Substitutions in a minibinder against dCMP deaminase

The target is dCMP deaminase from Flavobacteriales.

Target sequence: MNYEIYKKHDDIAYMKLAIEQSKLSFCKKKKVGAVIVQKNQIISCGYNRTPSGFDNICEEKNGVTKWYVIHAEENAILKLSSSSLSCKGASIYVTHFPCQECCKLIYQSTIRRVIYLHEYTKNDQGMVFLKKLKIKIEKLNPGGEIGIRAGLKIQ

Starting binder sequence: DEKEREFEELIEEAEKVVKEKDSEKIKRLYRKIVRFQRKVGDDALLEVKVFKLLIYLRLMYEEIKSQ

Backbone model:
């Protein structure tokens, strides 16, 4: 049906935007991006980074990620606390499946759909948690390239 | 507010450098906007707008380079 075809193209387009968001990360080990979408509008976005006011170094000298690095999902969700927008029933597009801690935040923020690109196989507690709570989870398999249309509004 | 005025100036600059089709100027503006984005990271709506401008510049850069 045409509805399913349109939905799949939108999901791929939003995932490409999450990938672009991930490229803004200054973390060296892993770059993660997220966008939150409601009614075909991006209402928030985020990438993994240090908190505001910290330097742009995500890793200790030994390569271990600093404990206070904010995850892309956390970043995107928390920004909505200073906005008039609600993520109730929203979809989150994330380049890597969320860790179990971010899964809690996704549920509690009333997001109801998670679309991800890459597996994170060592975090199966988060997957089970979200499934039990009836959150829709979809792994996106980009079969072909779909360009971002010139109709993106900058306003 | 001052951040919103600064963003409007970035939009005007983006329109100019895209019309000039100067890929090096587009790259420089892109980096400038990334630095700006980090300054406004506590405003979700403005950050989404800034992000859309970054995507626009990347698409225009790739279009120019593909010629």
């Amino acid at each position: 049906m045409n509805y399913e075809i349109y939905k799949k193209h939108d999901d791929i387009a939003y995932m490409k935007l999450a990938i672009e968001q991930s490229k803004l990360s200054f973390c060296k080990k892993k770059k993660v991006g997220a966008v939150i979408v409601q009614k075909n509008q991006i209402i928030s976005c985020g990438y993994n980074r240090t908190p505001s006011g910290f330097d742009n170094i995500c890793e200790e000298k030994n390569g271990v990620t600093k404990w206070y690095v904010i995850h892309a999902e956390e970043n995107a969700i928390l920004k909505l606390s200073s906005s008039s927008l609600s993520c109730k029933g929203a979809s989150i597009y994330v380049t890597h499946f969320p860790c179990q801690e971010c899964c809690k935040l996704i549920y509690q923020s009333t997001i109801r759909r998670v679309i991800y690109l890459h597996e994170y196989t060592k975090n199966d507690q988060g997957m089970v948690f979200l499934k039990k709570l009836k959150i829709k989870i979809e792994k996106l398999n980009p079969g072909g390239e779909i360009g971002i249309r010139a109709g993106l509004k900058i306003q | 507010d001052e951040k919103e005025r600064e963003f409007e100036e970035l939009i005007e600059e983006a329109e100019k450098v895209v019309k000039e089709k100067d890929s090096e100027k587009i790259k420089r503006l892109y980096r400038k906007i990334v630095r700006f984005q980090r300054k406004v990271g506590d405003d979700a709506l403005l950050e989404v707008k800034v992000f859309k401008l970054l995507i626009y510049l990347r698409l225009m850069y790739e279009e120019i380079k593909s010629q």

All structures and changes in binding described here are computed, not measured.

1. The first variant combines L45->S, K52->G and R58->E in binder helix 3, and is predicted to weaken binding. Neither it nor the starting design can be placed reliably on the target, so contacts offer no explanation and no single substitution can be blamed. The starting design remains the parent.

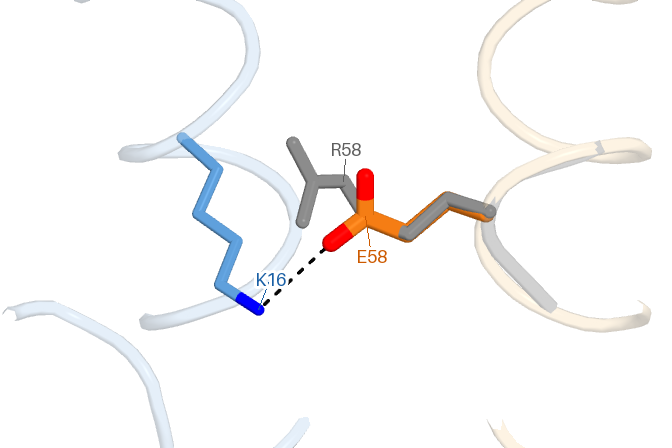
R58->E near target K16, with the old binder laid onto the new pose; in close-ups the old side chain is gray, the new one orange and target residues blue. Dashes in these pictures mark polar contacts in a single prediction; the text follows the consensus of the predictions, so the two can differ.

2. With Q37->K in helix 2, computed binding goes up. A defined complex now emerges, in which K37 hydrogen-bonds to target Q21 and lies against target L24. Lysine's long hydrocarbon stem and polar tip plausibly suit this pair, despite the like charge of target K79 nearby. This variant becomes the parent.

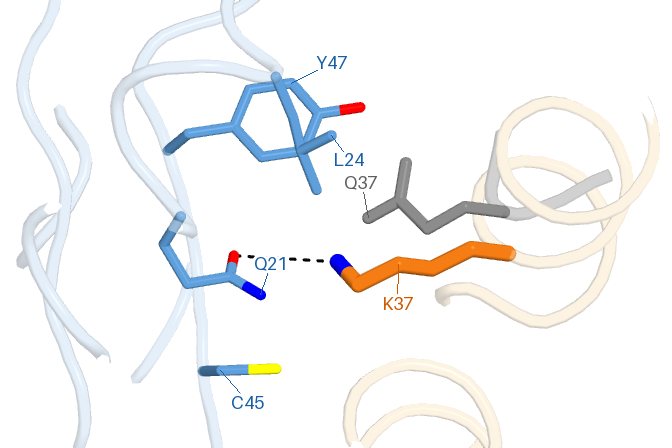
Q37->K with target Q21, L24, C45 and Y47.

3. D42->A, in the loop before helix 3, is expected to give a weaker binder. Both residues make the same backbone hydrogen bond to target S82, so the contacts do not account for the change. Aspartate may help to shape the loop, and it stays.

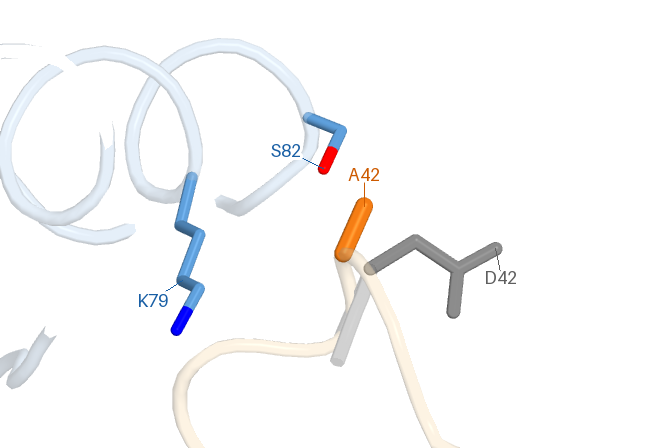
D42->A with target K79 and S82.

4. I55->L in helix 3 sends computed binding sharply down. The parent's I55 sits against target L17, E20, I148 and L152, whereas the variant has no dependable placement. The two side chains are equally large and both nonpolar, so this arrangement may be sensitive to where the side chain branches. The substitution is dropped.

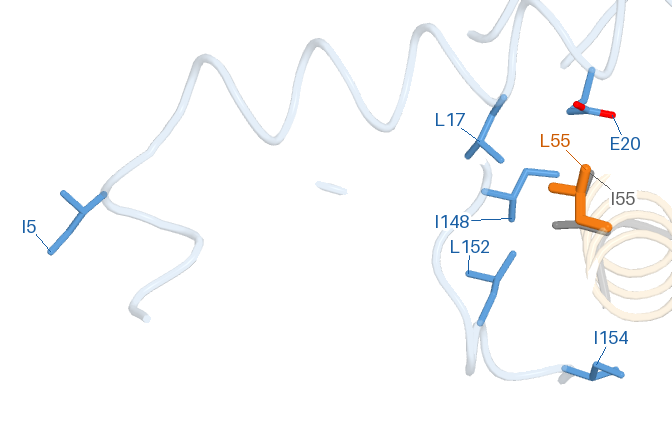
I55->L with target L17, E20, I148 and L152.

5. F51->L, also in helix 3, is predicted to strengthen binding greatly. Leucine meets the same target residues as phenylalanine (L17, E20, Q21 and C45), but the binder settles differently. Its Y30 now touches and hydrogen-bonds to target E20, and its R38 bonds to the backbone of target L24. Binder I55 and L59 leave target I148, and binder E47 stops resting against target K79. The smaller side chain probably lets helix 2 seat better. L51 is carried forward.

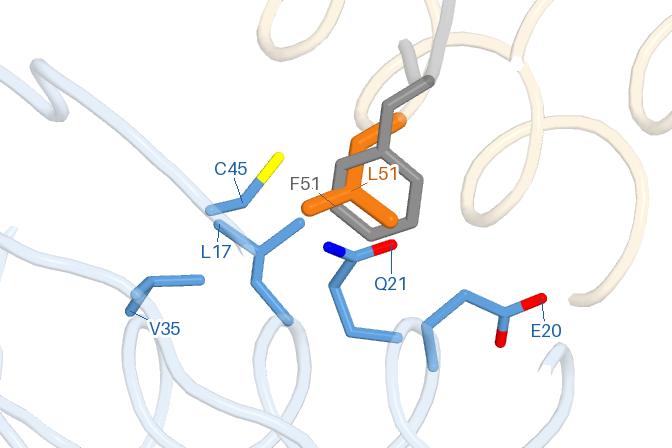
F51->L with target L17, E20, Q21, V35 and C45.

6. V48->P in helix 3 is expected to make a much weaker binder. Valine lies across target strand residues I42 and S44; with proline, the binder's position becomes uncertain. Proline lacks the backbone amide hydrogen and may distort the helix where it meets the strand. The parent keeps V48.

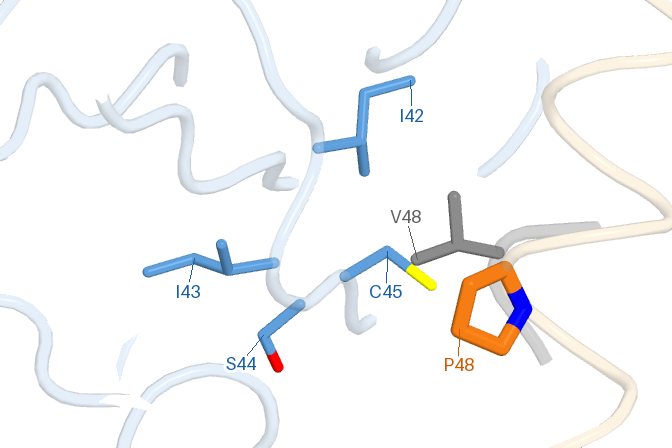
V48->P with target I42, I43, S44 and C45.

7. Computed binding goes down steeply with E62->M, late in helix 3. Glutamate only grazes target R149, and methionine finds no lasting partner. An attraction between opposite charges may be lost, though so faint a contact hardly explains the size of the effect. E62 is retained.

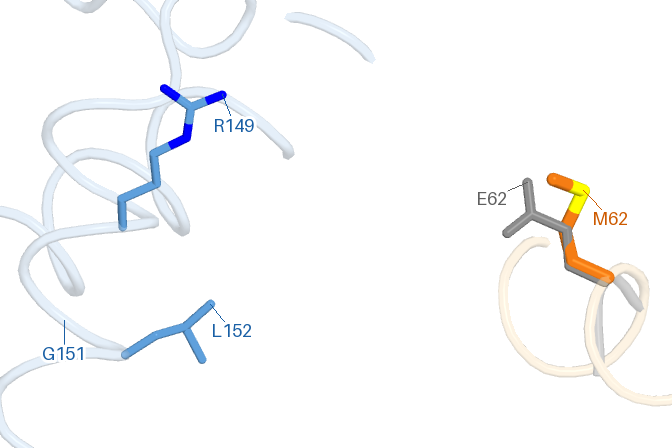
E62->M with target R149, G151 and L152.

8. I11->K in helix 1 is predicted to weaken binding. Isoleucine brushes target Y3, while lysine makes no consistent contact and the binder moves on the target. A nonpolar side chain may be needed here, either for Y3 or to hold the binder's helices together. The parent is unchanged.

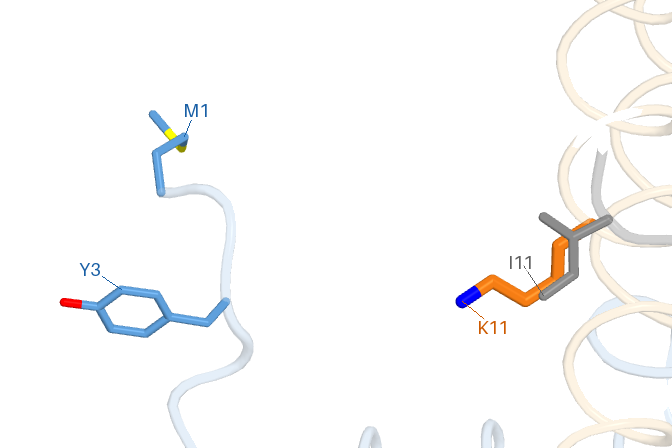
I11->K with target M1 and Y3.

9. I55->L is made again, now in the parent carrying L51, and computed binding goes up. Both isoleucine and leucine contact target Y6, K16, L17 and E20. These surroundings differ from those in variant 4, because Y6 and K16 have replaced I148 and L152. Leucine presumably fits the new site better, which shows how a substitution's effect can depend on its background. L55 joins the parent.

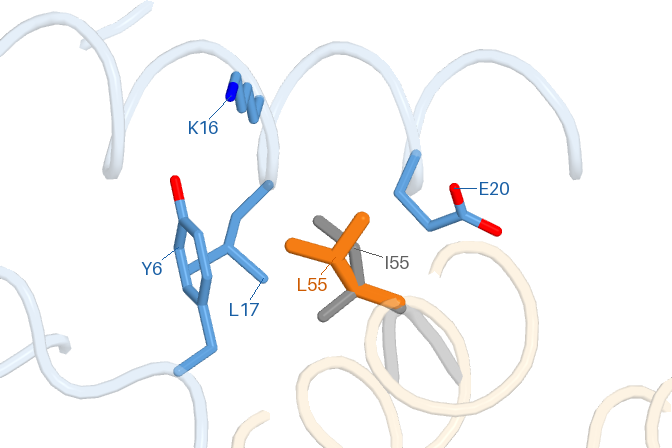
I55->L with target Y6, K16, L17 and E20.

10. The helix 3 variant L54->V is expected to be a far weaker binder. Leucine reaches target L24, but valine touches target L17 instead, in a rearranged complex. Binder Y30 no longer lies against target E20, nor binder L45 against target I43. Valine is shorter and less favorable in helices, and either property could unsettle the fit. L54 stays.

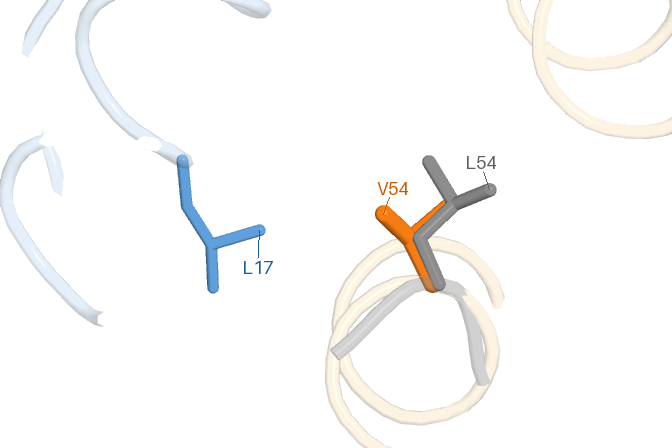
L54->V with target L17, the old binder laid onto the new pose.

11. With L55->A, computed binding goes down. Of leucine's target partners Y6, K16, L17 and E20, alanine keeps only Y6. Neighboring binder L54 gains contact with E20, but this apparently cannot replace the surface a full-sized side chain covers. The parent keeps L55.

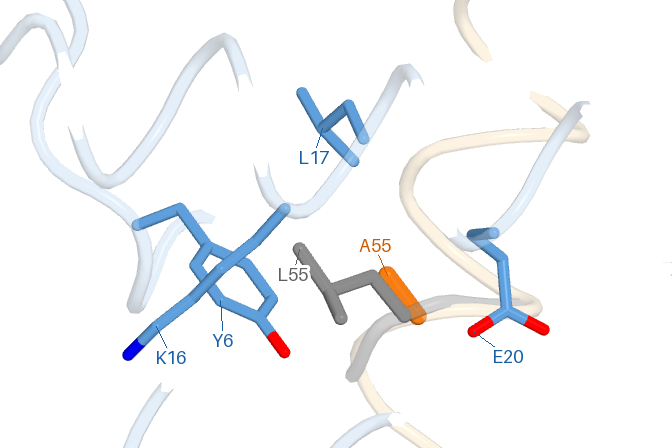
L55->A with target Y6, K16, L17 and E20.

12. L51->A is predicted to weaken binding severely. Alanine still touches target L17 but falls short of E20, Q21 and C45. Helix 2 loosens too: binder V34 and R38 lose their contacts with target L24, and binder K37 loses its hydrogen bond to target Q21 while approaching the like-charged K79. Together with variant 5, this suggests a site that leucine fills, phenylalanine crowds and alanine leaves partly empty. L51 remains.

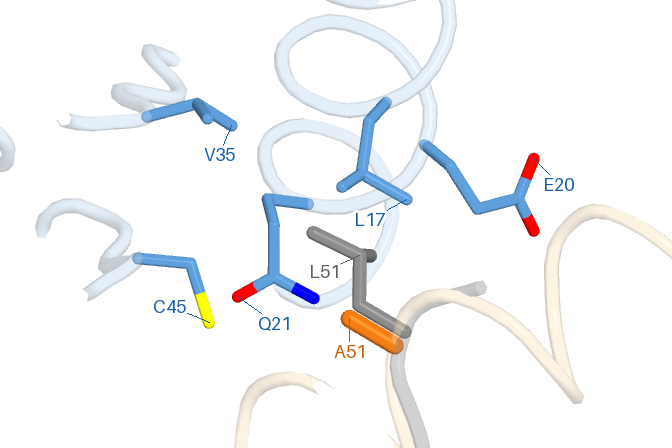
L51->A with target L17, E20, Q21, V35 and C45.

13. G41->E in the loop, combined with A44->V and K52->Q in helix 3, is expected to give a stronger binder. Where glycine scarcely reached target K79, E41 forms a salt bridge with target R49 and a hydrogen bond with target Y47. V44 turns alanine's glancing contacts with target S44 and K79 into firm ones, and Q52 keeps target L17 while adding I42. Elsewhere, binder L54 trades target L24 for E20, and binder L45 leaves target I43. Charge pairing and fuller packing could both contribute, but their shares cannot be separated. All three substitutions are carried forward.

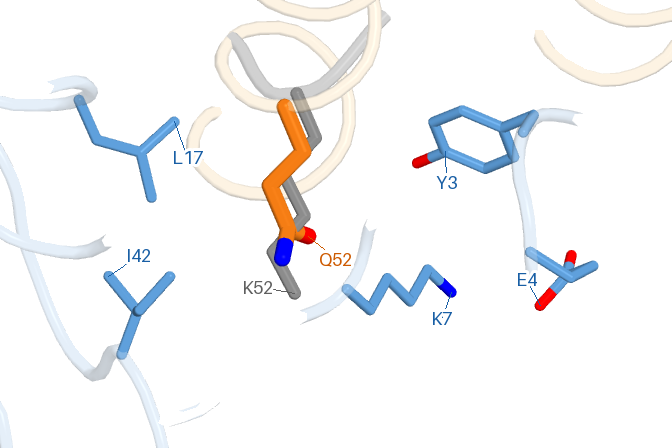
K52->Q with target Y3, E4, K7, L17 and I42.

14. K27->E in helix 2 makes computed binding go down sharply. Lysine has no persistent target partner, whereas glutamate touches target I154 and the binder is repositioned. Binder E41, V48 and L51 gain contacts around target Y47, I43 and I42, but V34, K37 and R38 all lose their hold on target L24. The charge reversal seems to displace helix 2, although the contacts do not show why. K27 is kept.

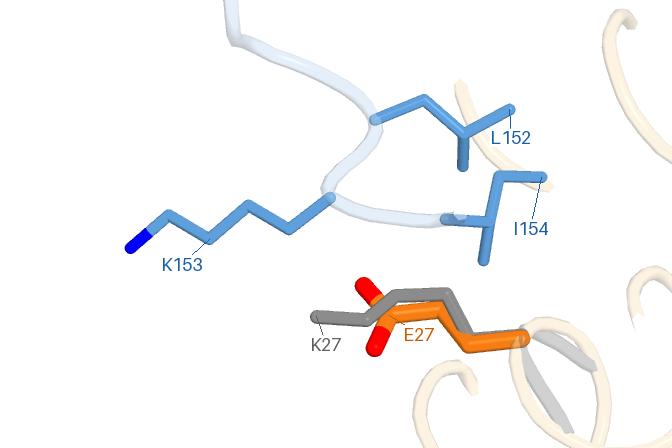
K27->E with target L152, K153 and I154, the old binder laid onto the new pose.

15. L45->K, early in helix 3, is predicted to weaken binding greatly. Leucine rests on target L85, a nonpolar partner probably ill suited to lysine, which makes no stable contact. The binder shifts, gaining contacts through R38, E41 and V48 but losing those of Y30, V34 and R38 with target E20, L24 and F26, respectively. The substitution is discarded.

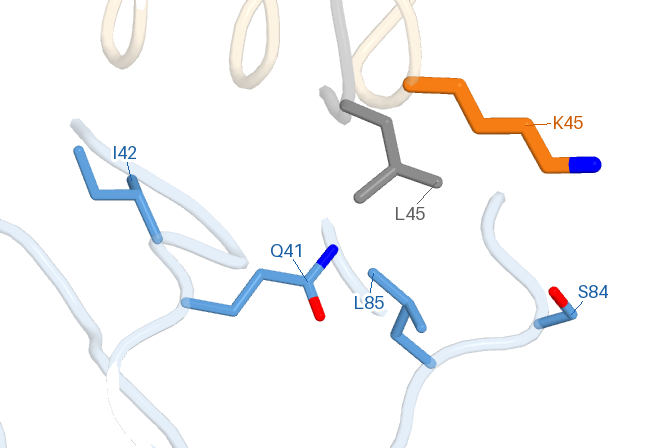
L45->K with target Q41, I42, S84 and L85.

16. F7->P in helix 1, together with L54->K and L59->F in helix 3, is expected to yield a much weaker binder. In the parent, F7 skims target Y3, L54 lies against target E20 and L59 against target Y6. The variant cannot be positioned with confidence. A helix-breaking proline, a new charge or a bulkier ring could each be responsible, and none is kept.

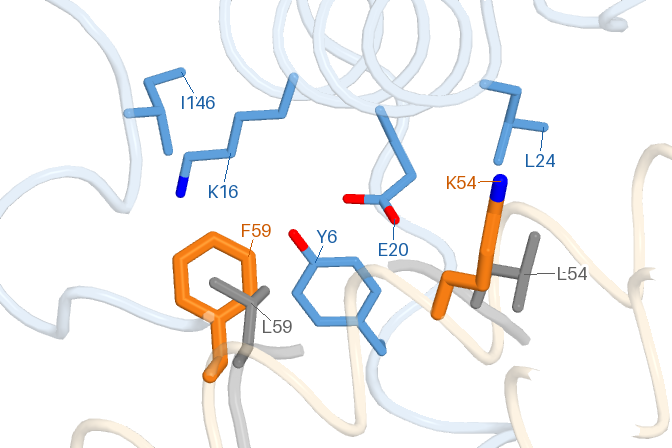
L54->K and L59->F with target Y6, K16, E20 and L24, the variant laid onto the earlier design's pose.

17. For R58->L in helix 3, computed binding goes down by a wide margin. Arginine lies along target E20 and K23 and forms a salt bridge with E20, despite K23's like charge. Leucine contacts only target K16. Binder Y30 and R38 also lose hydrogen bonds to target E20 and Y47, and binder V34 leaves target L24; new contacts by R38, E41 and V48 do not compensate. The salt bridge likely helps hold the binder in register, and R58 stays.

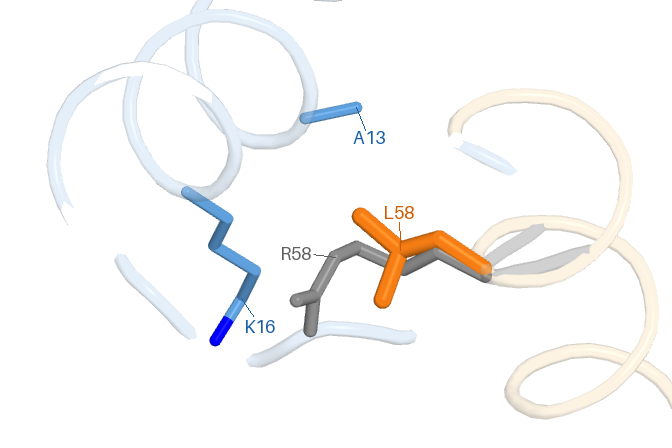
R58->L with target A13 and K16, the old binder laid onto the new pose.

18. I11->A is predicted to weaken binding substantially. Alanine still touches target Y3, as isoleucine does, but in helix 3 binder V48 loses target C45 and binder L55 loses target E20. These distant losses, with variant 8, suggest that a large nonpolar residue at position 11 supports the arrangement of the helices. I11 is retained.

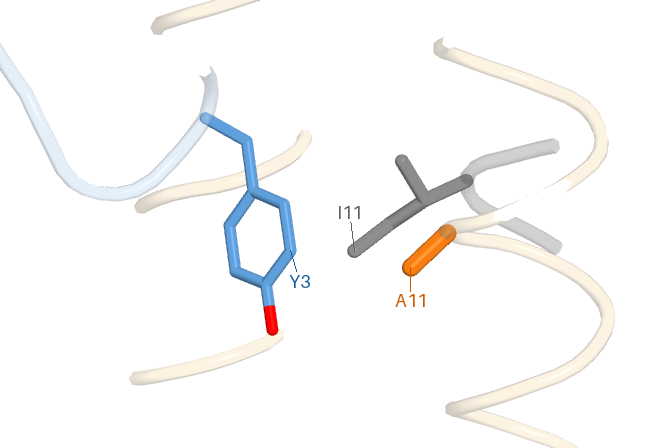
I11->A with target Y3.

The best design overall is variant 13, which carries Q37->K, G41->E, A44->V, F51->L, K52->Q and I55->L. Its modelled interface is well defined, and it is expected to be a far stronger binder than the starting design.

Final binder sequence: DEKEREFEELIEEAEKVVKEKDSEKIKRLYRKIVRFKRKVEDDVLLEVKVLQLLLYLRLMYEEIKSQ

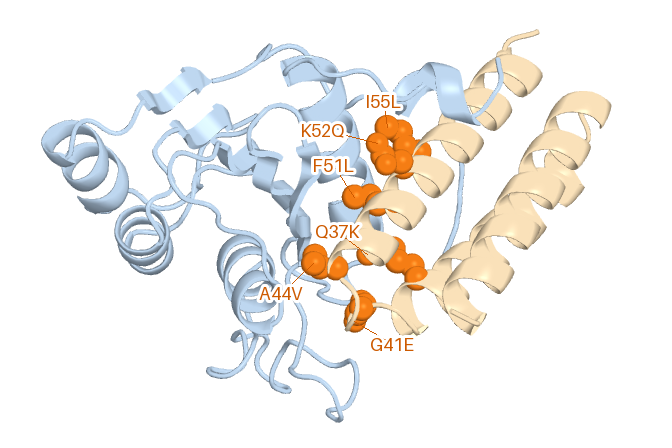
The whole final complex, with the target pale blue, the binder pale orange and side chains that differ from the start as orange spheres.

The predictions favor a binder that presents medium-sized aliphatic side chains along helix 3. Leucine at 51 fits among target L17, E20, Q21 and C45, and with it in place, leucine at 55 covers target K16, L17 and E20. Binder V48 lies on the target strand at I42, S44 and C45, binder L45 meets target L85, and position 54 favors leucine over valine. In helix 1, isoleucine at 11 is preferred beside target Y3.

Around this core, the predictions favor long polar side chains with matching partners. Binder R58 and Y30 engage target E20, while K37 bonds to target Q21 and joins V34 and R38 around target L24. Binder E41 and E47 pair with target R49 and K79, though neither is tested alone.

The models disfavor alanine at 11, 51 or 55, phenylalanine at 51, proline at 48, lysine at 11 or 45, and leucine in place of R58. They also favor keeping K27, D42 and E62, even though these side chains make little direct contact with the target.